Designing a nanobody against a DUF6881 domain-containing protein from Undibacterium

Target, the DUF6881 domain-containing protein: MKSKFVDQKLVRNMRYFQVDWLQENDEYPITIFAEIDDEGWEIRKIEVFRDRHKGFAENFEDEGETMLGEKPWPEIEVIVSDDQFKARELSSAEFESEWLKRFENS

Starting nanobody: QVQLVESGGGSVQAGGSLRLSCAASGSISEDYVMAWFRQAPGKGREGVAVIGRRARYADAVKGRFTISQDNAKNTLYLQMNSLKPEDTAMYYCAAVFFLASLRLWPDDEIYNYWGQGTQVTVSS

A model of the two together, with the target as the first chain:
Amino acid sequence: MKSKFVDQKLVRNMRYFQVDWLQENDEYPITIFAEIDDEGWEIRKIEVFRDRHKGFAENFEDEGETMLGEKPWPEIEVIVSDDQFKARELSSAEFESEWLKRFENS
Amino acid sequence: QVQLVESGGGSVQAGGSLRLSCAASGSISEDYVMAWFRQAPGKGREGVAVIGRRARYADAVKGRFTISQDNAKNTLYLQMNSLKPEDTAMYYCAAVFFLASLRLWPDDEIYNYWGQGTQVTVSS
Repeated sequence: MKSKFVDQKLVRNMRYFQVDWLQENDEYPITIFAEIDDEGWEIRKIEVFRDRHKGFAENFEDEGETMLGEKPWPEIEVIVSDDQFKARELSSAEFESEWLKRFENS
Repeated sequence: QVQLVESGGGSVQAGGSLRLSCAASGSISEDYVMAWFRQAPGKGREGVAVIGRRARYADAVKGRFTISQDNAKNTLYLQMNSLKPEDTAMYYCAAVFFLASLRLWPDDEIYNYWGQGTQVTVSS
């Protein structure tokens, strides 16, 4: 039996975060869920807004309301040194649960 | 702690060029999103250009202005060509530790650090 060729992505060491953004402008999200690669680049992202709608992105070329970031994240300790942000690291399962709900308005 | 100091403003006739500089303290250009804003007399402060992975510009300045940065010198630049009288304004350098999508043009409310501004005056 001949094996089918399977297109496989390189396995990467991903990390996952929830970042709460304490700001008053309704044009910007109040919560960001992010999948981050080992170089700090966003791979998938969900933005939750004050009115509970969500935006999401999974490709750099996405042109929707939410887009992947144009700079890599610094270490999380740098992010939370700014008191407008609070963060926690997520398991992959926690992130995937939020990813599966990305089409739902909260 | 971050300090931003603009320079390079001045008076020029329409069609002329100016180059603005913004010197930043610390390692701001590597960790922050930087932008140029301007404010004409009696008007609100508006975004001019923002630099991340790619540069983005207000429609009014596309093709005429170029934003760039030099991480080694911790300096942001705005090259301003083909200047028009409507470009007359106080120009500000700004920085923010910004995680949100840049789908919205820069909103000055989210920028944490601001310079004092440098005046650009373009006469007919």

The site has a hydrophobic part, including target Trp73, Val78, Ile79 and Phe85, and an acidic part, including target Glu27, Glu65 and Glu70. The nanobody's CDR3 loop spans both and also rests on target Tyr28. CDR2 lies against target Trp41, Phe60 and Glu70, while the CDR1 backbone hydrogen-bonds to target Lys71.

All structures and binding effects here are inferred by computation, and none is measured. Residues are numbered sequentially along each chain, without an antibody numbering scheme. Each mutant is made from, and compared with, the best nanobody so far, called the template.

1. Y32F, A100G and E109V come together. In the template, the backbone of Tyr32 in CDR1 hydrogen-bonds to target Lys71, while in CDR3 Ala100 grazes target Trp21 and Tyr28, and Glu109 grazes target Asn25. Computed binding is essentially unaltered. The mutant cannot be placed reliably on the target, so contacts offer no explanation.

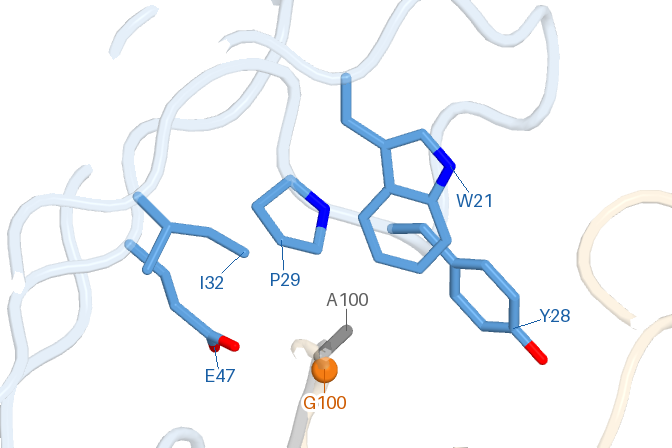
A100G, with the old side chain in gray, the new residue in orange and target residues, including Trp21 and Tyr28, in blue. Throughout, dashed lines are the polar contacts of just the one model drawn; the text goes by what most predictions agree on, which may be fewer bonds.

2. F97W enlarges a CDR3 ring that rests against target Val78, Ile79 and Phe85. Predicted binding comes out about equal to the template's. The tryptophan keeps only Val78, and binder Asp107 comes close to the like charge of target Glu27. Extra aromatic bulk appears to buy nothing here.

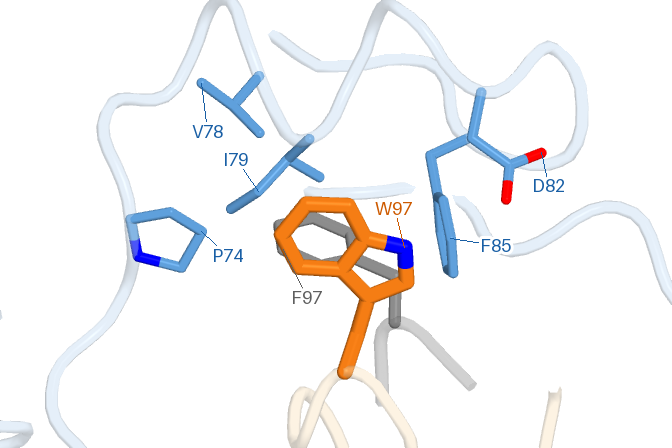
F97W beside target Val78, Ile79 and Phe85.

3. D107G removes an acidic CDR3 side chain that only brushes target Tyr28. The mutant is predicted to preserve affinity. Glycine makes no lasting contact with the target, and the aspartate probably contributes little in this template.

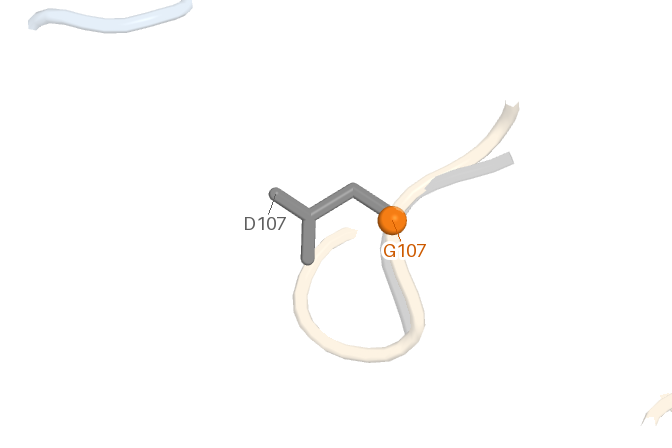
D107G, with the old binder laid onto the new pose and no target residue near enough to draw.

4. R103Y replaces a CDR3 arginine that forms a salt bridge with target Glu65, lies against it and Phe49, and hydrogen-bonds to the target backbone at Glu27 and Glu65. The prediction is no gain, no loss. The modelled pose is uncertain, leaving it unexplained why so well-connected a residue can be exchanged.

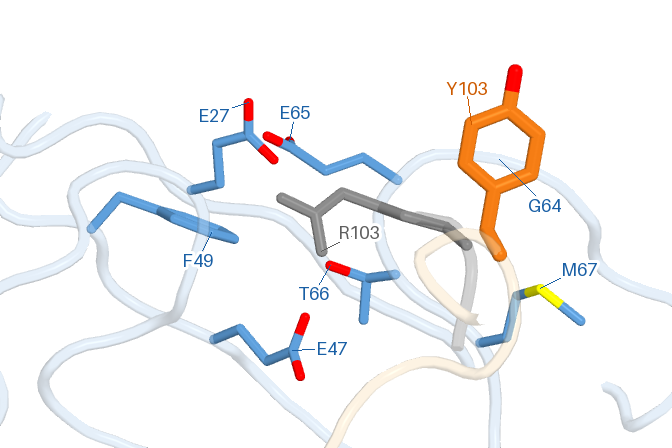
R103Y among target Glu27, Phe49 and Glu65.

5. L104I moves the branch point of a CDR3 side chain that touches target Glu27 and Tyr28. Binding is computed to stay much the same. Isoleucine keeps only Tyr28, which suggests that the exact shape matters little.

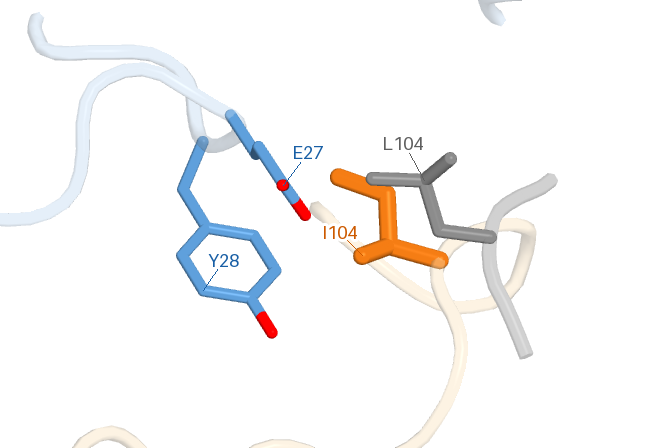
L104I next to target Glu27 and Tyr28.

6. A100P puts a ring into the CDR3 backbone, where alanine only just reaches target Trp21 and Tyr28. Predicted binding comes out stronger, and this mutant becomes the template. Proline nestles against target Trp21 and Phe85, and its backbone hydrogen-bonds to target Lys45. Its neighbours adjust: binder Leu99 leaves target Trp73 and Phe85, while binder Phe98, Ser101 and Arg54 gain target Phe85, Pro29 and Glu70, respectively. Proline probably both fills a hydrophobic hollow and stiffens the loop in a suitable shape.

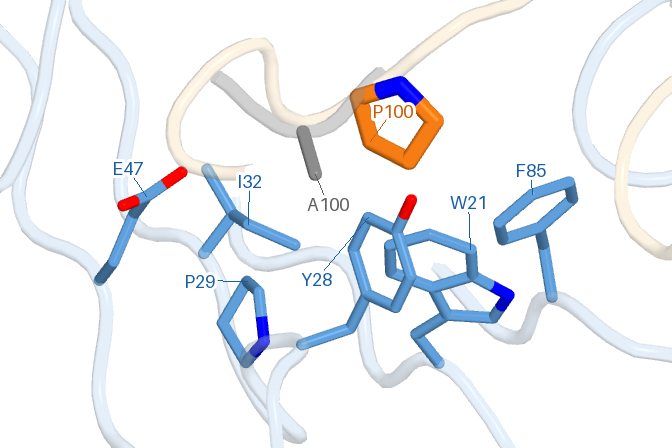
A100P with target Trp21, Ile32 and Phe85.

7. S101K puts a long, positive side chain in place of a CDR3 serine that touches target Pro29 and hydrogen-bonds to target Glu47. The change is predicted to lower affinity, and no reliable pose emerges. Although lysine complements the acidic surroundings in charge, it may be too long for the space serine occupies.

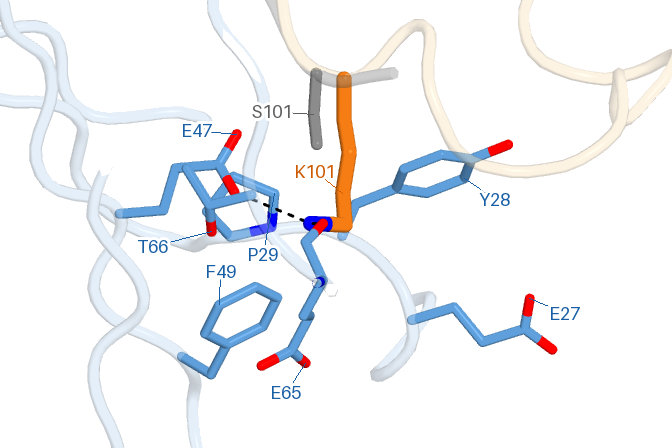
S101K near target Pro29, Glu47 and Glu65.

8. R56K, F98R and P100L are combined. Binder Arg56, in CDR2, grazes target Met67; binder Phe98 sits against target Trp73, Pro74, Ile79 and Phe85; and binder Pro100 holds target Trp21, Phe85 and Lys45. The mutant is dropped, as it is predicted to bind worse. Its placement is uncertain. A charge in the hydrophobic patch and the loss of proline's rigidity are both plausible causes, but they cannot be separated.

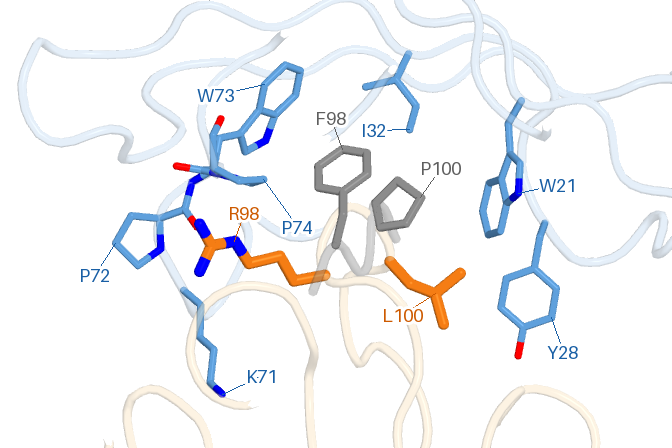
F98R and P100L with target Trp21, Trp73 and Pro74.

9. F97L trades a ring, which in this template rests only on target Val78, for a smaller aliphatic group. The calculation gives practically unchanged binding. Leucine touches target Pro74 and Val78, so an aromatic residue seems unnecessary here.

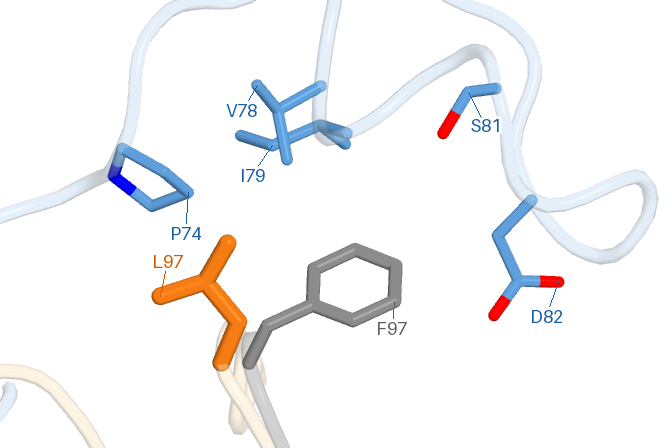
F97L beside target Pro74 and Val78.

10. L102I reshapes a CDR3 side chain lying against target Glu70. Modelled binding comes out level with the template's. Isoleucine contacts target Met67 instead, and binder Pro100 reaches target Ile32. In CDR2, Arg53 trades a backbone hydrogen bond with target Glu70 for a bond to the backbone of target Phe60, and Arg54 loses its packing and salt bridge with Glu70. The gains and losses may cancel.

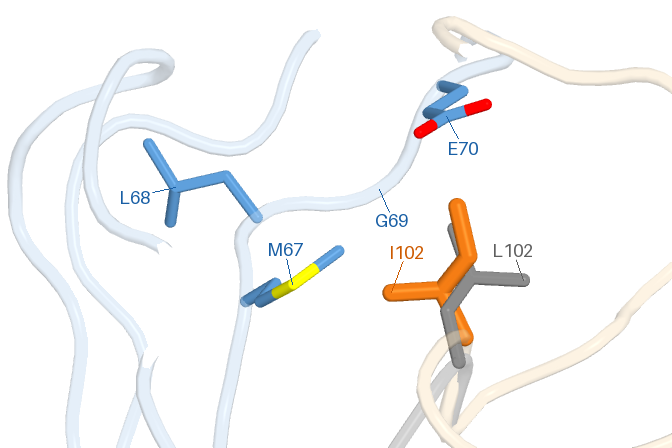
L102I alongside the target stretch from Met67 to Glu70.

11. L104N puts a polar amide where leucine touches target Glu27 and Tyr28. The mutant is computed to be affinity-preserving. Asparagine merely skims Glu27, but binder Phe97 gains target Pro74 and binder Arg103 forms a salt bridge with target Glu47. Either these compensate or the leucine contributes little.

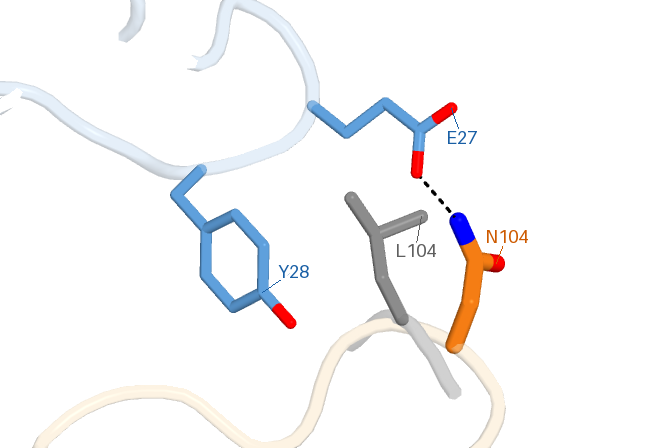
L104N next to target Glu27 and Tyr28.

12. R53L, L104Y and N112Y span two loops. In CDR2, Arg53 lies against target Phe60 and Glu70 and bonds to the latter through its backbone. In CDR3, Leu104 touches target Glu27 and Tyr28, and Asn112 brushes target Asp82. Predicted binding shows neither gain nor loss. Binder Leu53 still holds Glu70, and Tyr112 rests on Asp82. Binder Tyr104 lies on target Tyr28 and Pro29 and hydrogen-bonds to target Glu47, while binder Ser101 gives up Pro29 and Glu47. One hydroxyl may simply be standing in for another.

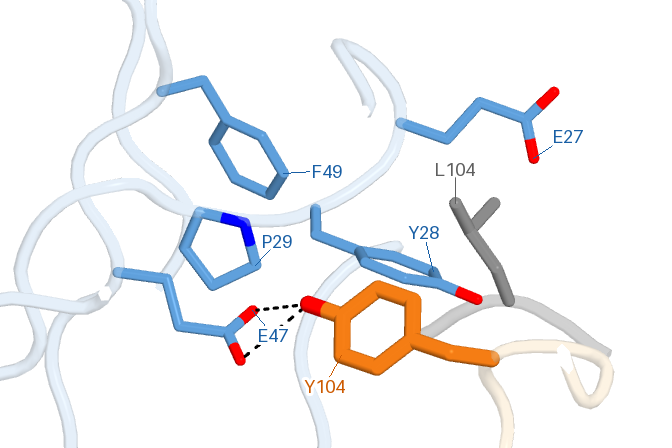
L104Y with target Tyr28, Pro29 and Glu47.

13. G52E adds an acidic side chain in CDR2, where glycine makes marginal contact with target Glu70 and Lys71. Computed binding is about the same. The new glutamate hydrogen-bonds to the Glu70 backbone, but binder Arg53 and Arg54 lose backbone bonds to that residue. Arg53 now bonds to the target backbone at Phe60 and Asp62 and touches Met67, apparently an even exchange.

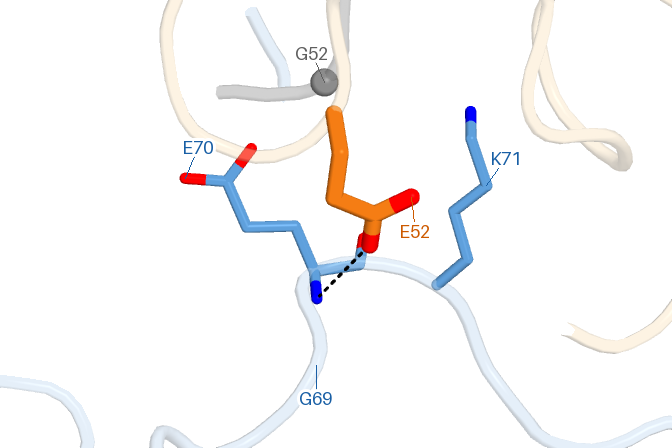
G52E near target Gly69, Glu70 and Lys71, with the old binder laid onto the new pose.

14. A55G removes the methyl group of a CDR2 alanine that has no persistent contact with the target. Predicted binding comes out far stronger, and the change joins A100P in the template. The glycine backbone hydrogen-bonds to target Glu70, and binder Arg56 settles on target Met67, although binder Arg54 no longer packs against Glu70. Glycine allows backbone angles that other residues disfavor, which probably lets the loop fit around this glutamate.

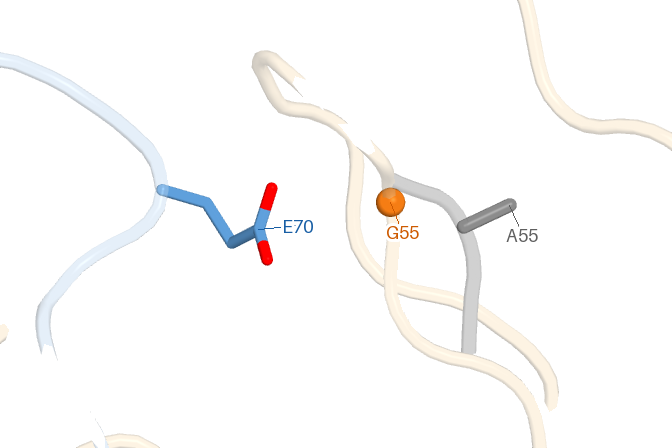
A55G beside target Glu70.

15. G55E puts a glutamate at the same position, whose backbone now bonds to target Glu70. The mutant is predicted to lower affinity sharply. Position 55 loses its hold on the target, and binder Asp107 loses a hydrogen bond to target Tyr28. New contacts from binder Val33 to target Lys71 and binder Arg53 to target Gly69 do not make up for it. Lost backbone freedom is a likely cause, perhaps compounded by repulsion from Glu70.

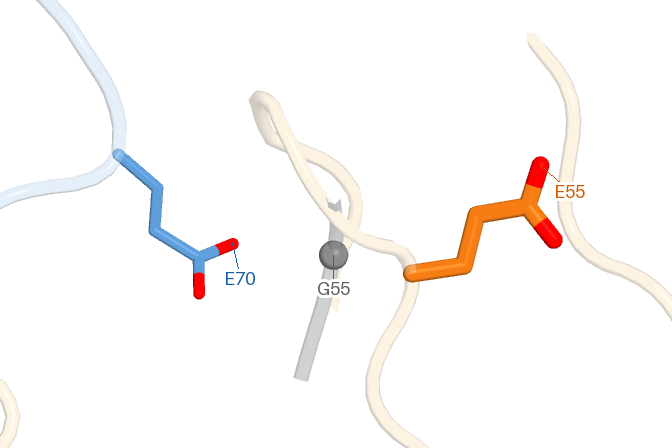
G55E beside target Glu70.

16. S101M places a long, uncharged side chain where serine touches target Pro29 and bonds to target Glu47. It is expected to bind worse and is dropped. Methionine lies against target Trp21, Tyr28 and Pro29 but does not replace the hydrogen bond. Taken with S101K, this suggests that a small polar group suits the position better than extra packing.

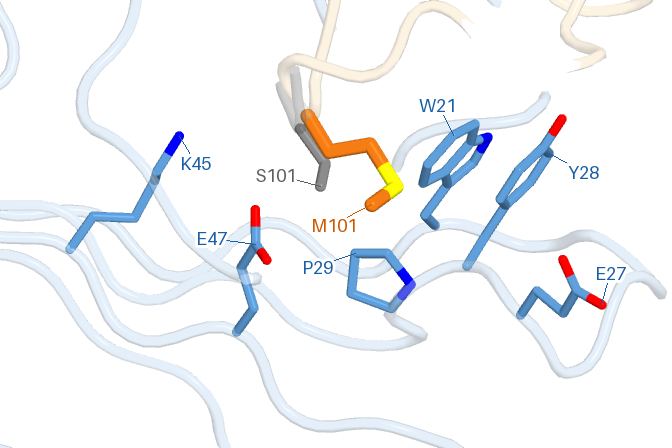
S101M among target Trp21, Tyr28, Pro29 and Glu47.

17. R56Y replaces the CDR2 arginine resting on target Met67 and Glu70. Computed binding hardly moves. Tyrosine packs against Glu70 and hydrogen-bonds to it, and binder Val33 gains target Lys71, while binder Arg53, Arg54 and Gly55 lose backbone bonds to Glu70. This glutamate can apparently be held in more than one way, so the benefit of Gly55 may go beyond its own hydrogen bond.

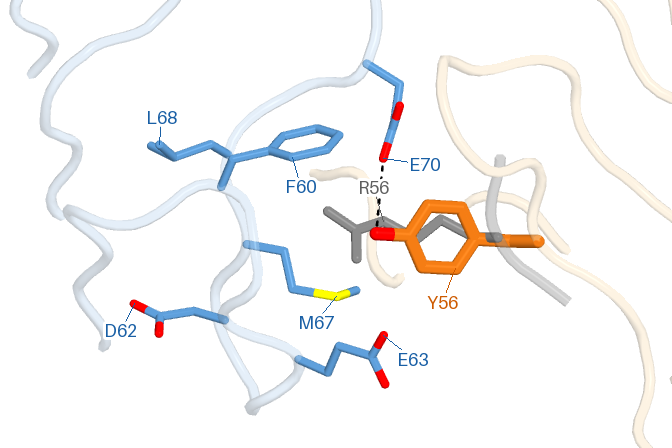
R56Y with target Glu63, Met67 and Glu70.

18. G55P, F98L and S101D alter the glycine bonded to target Glu70, the ring on target Trp73, Pro74, Ile79 and Phe85, and the serine at target Pro29 and Glu47. Predicted binding comes out far weaker than the template's, with no dependable pose. Proline may constrain CDR2, leucine may cover less of the patch, and aspartate may repel Glu47, but no single change can be blamed.

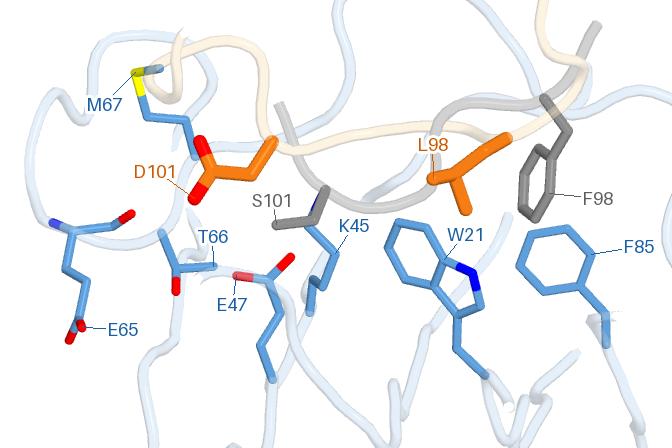
F98L and S101D with target Trp21, Glu47 and Phe85.

19. D31S, F97N and L102P are made together. Binder Asp31, in CDR1, has no stable contact; binder Phe97 touches target Pro74 and Val78; and binder Leu102 touches target Met67 and Glu70. The mutant is predicted to enhance affinity greatly and becomes the template. Ser31 hydrogen-bonds to the target backbone at Pro72 and Trp73 and rests on Pro74, Asn97 only skims Pro74 and Val78, and Pro102 keeps Met67. Target Lys71 exchanges its bonds to binder Ser29 and Tyr32 for contact with binder Val33 and a hydrogen bond to framework Gln69. Binder Arg103 gains a salt bridge with target Glu27, and binder Ser101 leaves target Pro29. A better-seated CDR1 and a stiffer CDR3 may both help, but the credit belongs to the set.

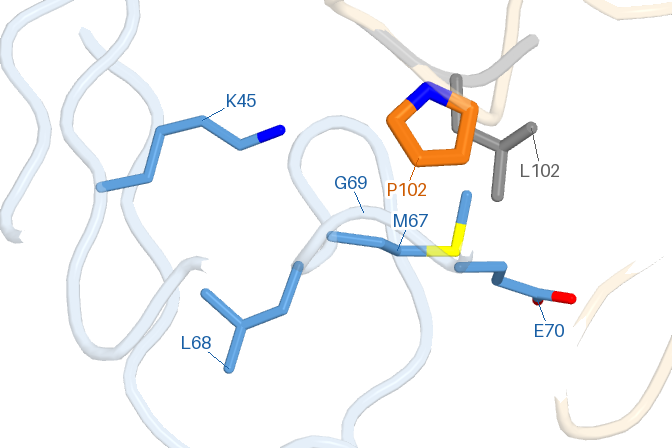
L102P near target Lys45, Met67 and Glu70.

The best design carries D31S, A55G, F97N, A100P and L102P. It is predicted to bind far better than the starting nanobody, and its interface is modelled with confidence.

Final nanobody: QVQLVESGGGSVQAGGSLRLSCAASGSISESYVMAWFRQAPGKGREGVAVIGRRGRYADAVKGRFTISQDNAKNTLYLQMNSLKPEDTAMYYCAAVNFLPSPRLWPDDEIYNYWGQGTQVTVSS

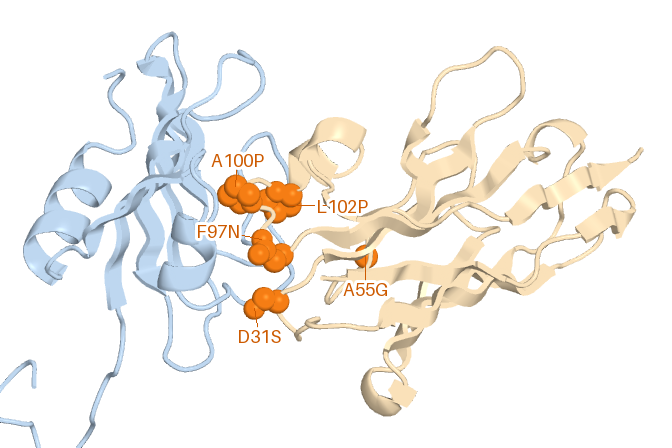
The final complex, with the target in pale blue, the binder in pale orange and the side chains that differ from the start as orange spheres.

Against this target, the predictions favor well-shaped loops over larger side chains. The clearest preferences, each isolated by single changes, are glycine at binder position 55 beside target Glu70, proline at 100 against target Trp21 and Phe85, and a small hydrogen-bonding serine at 101 facing target Glu47. Binder Ser31, Asn97 and Pro102 are favored as a group. Binder Phe98 covers the hydrophobic patch and seems worth keeping, although it is changed only alongside other residues.

Binder arginines 54, 56 and 103 form salt bridges with target glutamates, yet tyrosine is tolerated at 56 and 103 in earlier templates, and positions 97 and 104 accept varied side chains. The predictions argue against alanine or glutamate at 55, against long side chains at 101 even when their charge complements the target, and, less certainly, against giving up the aromatic ring at 98.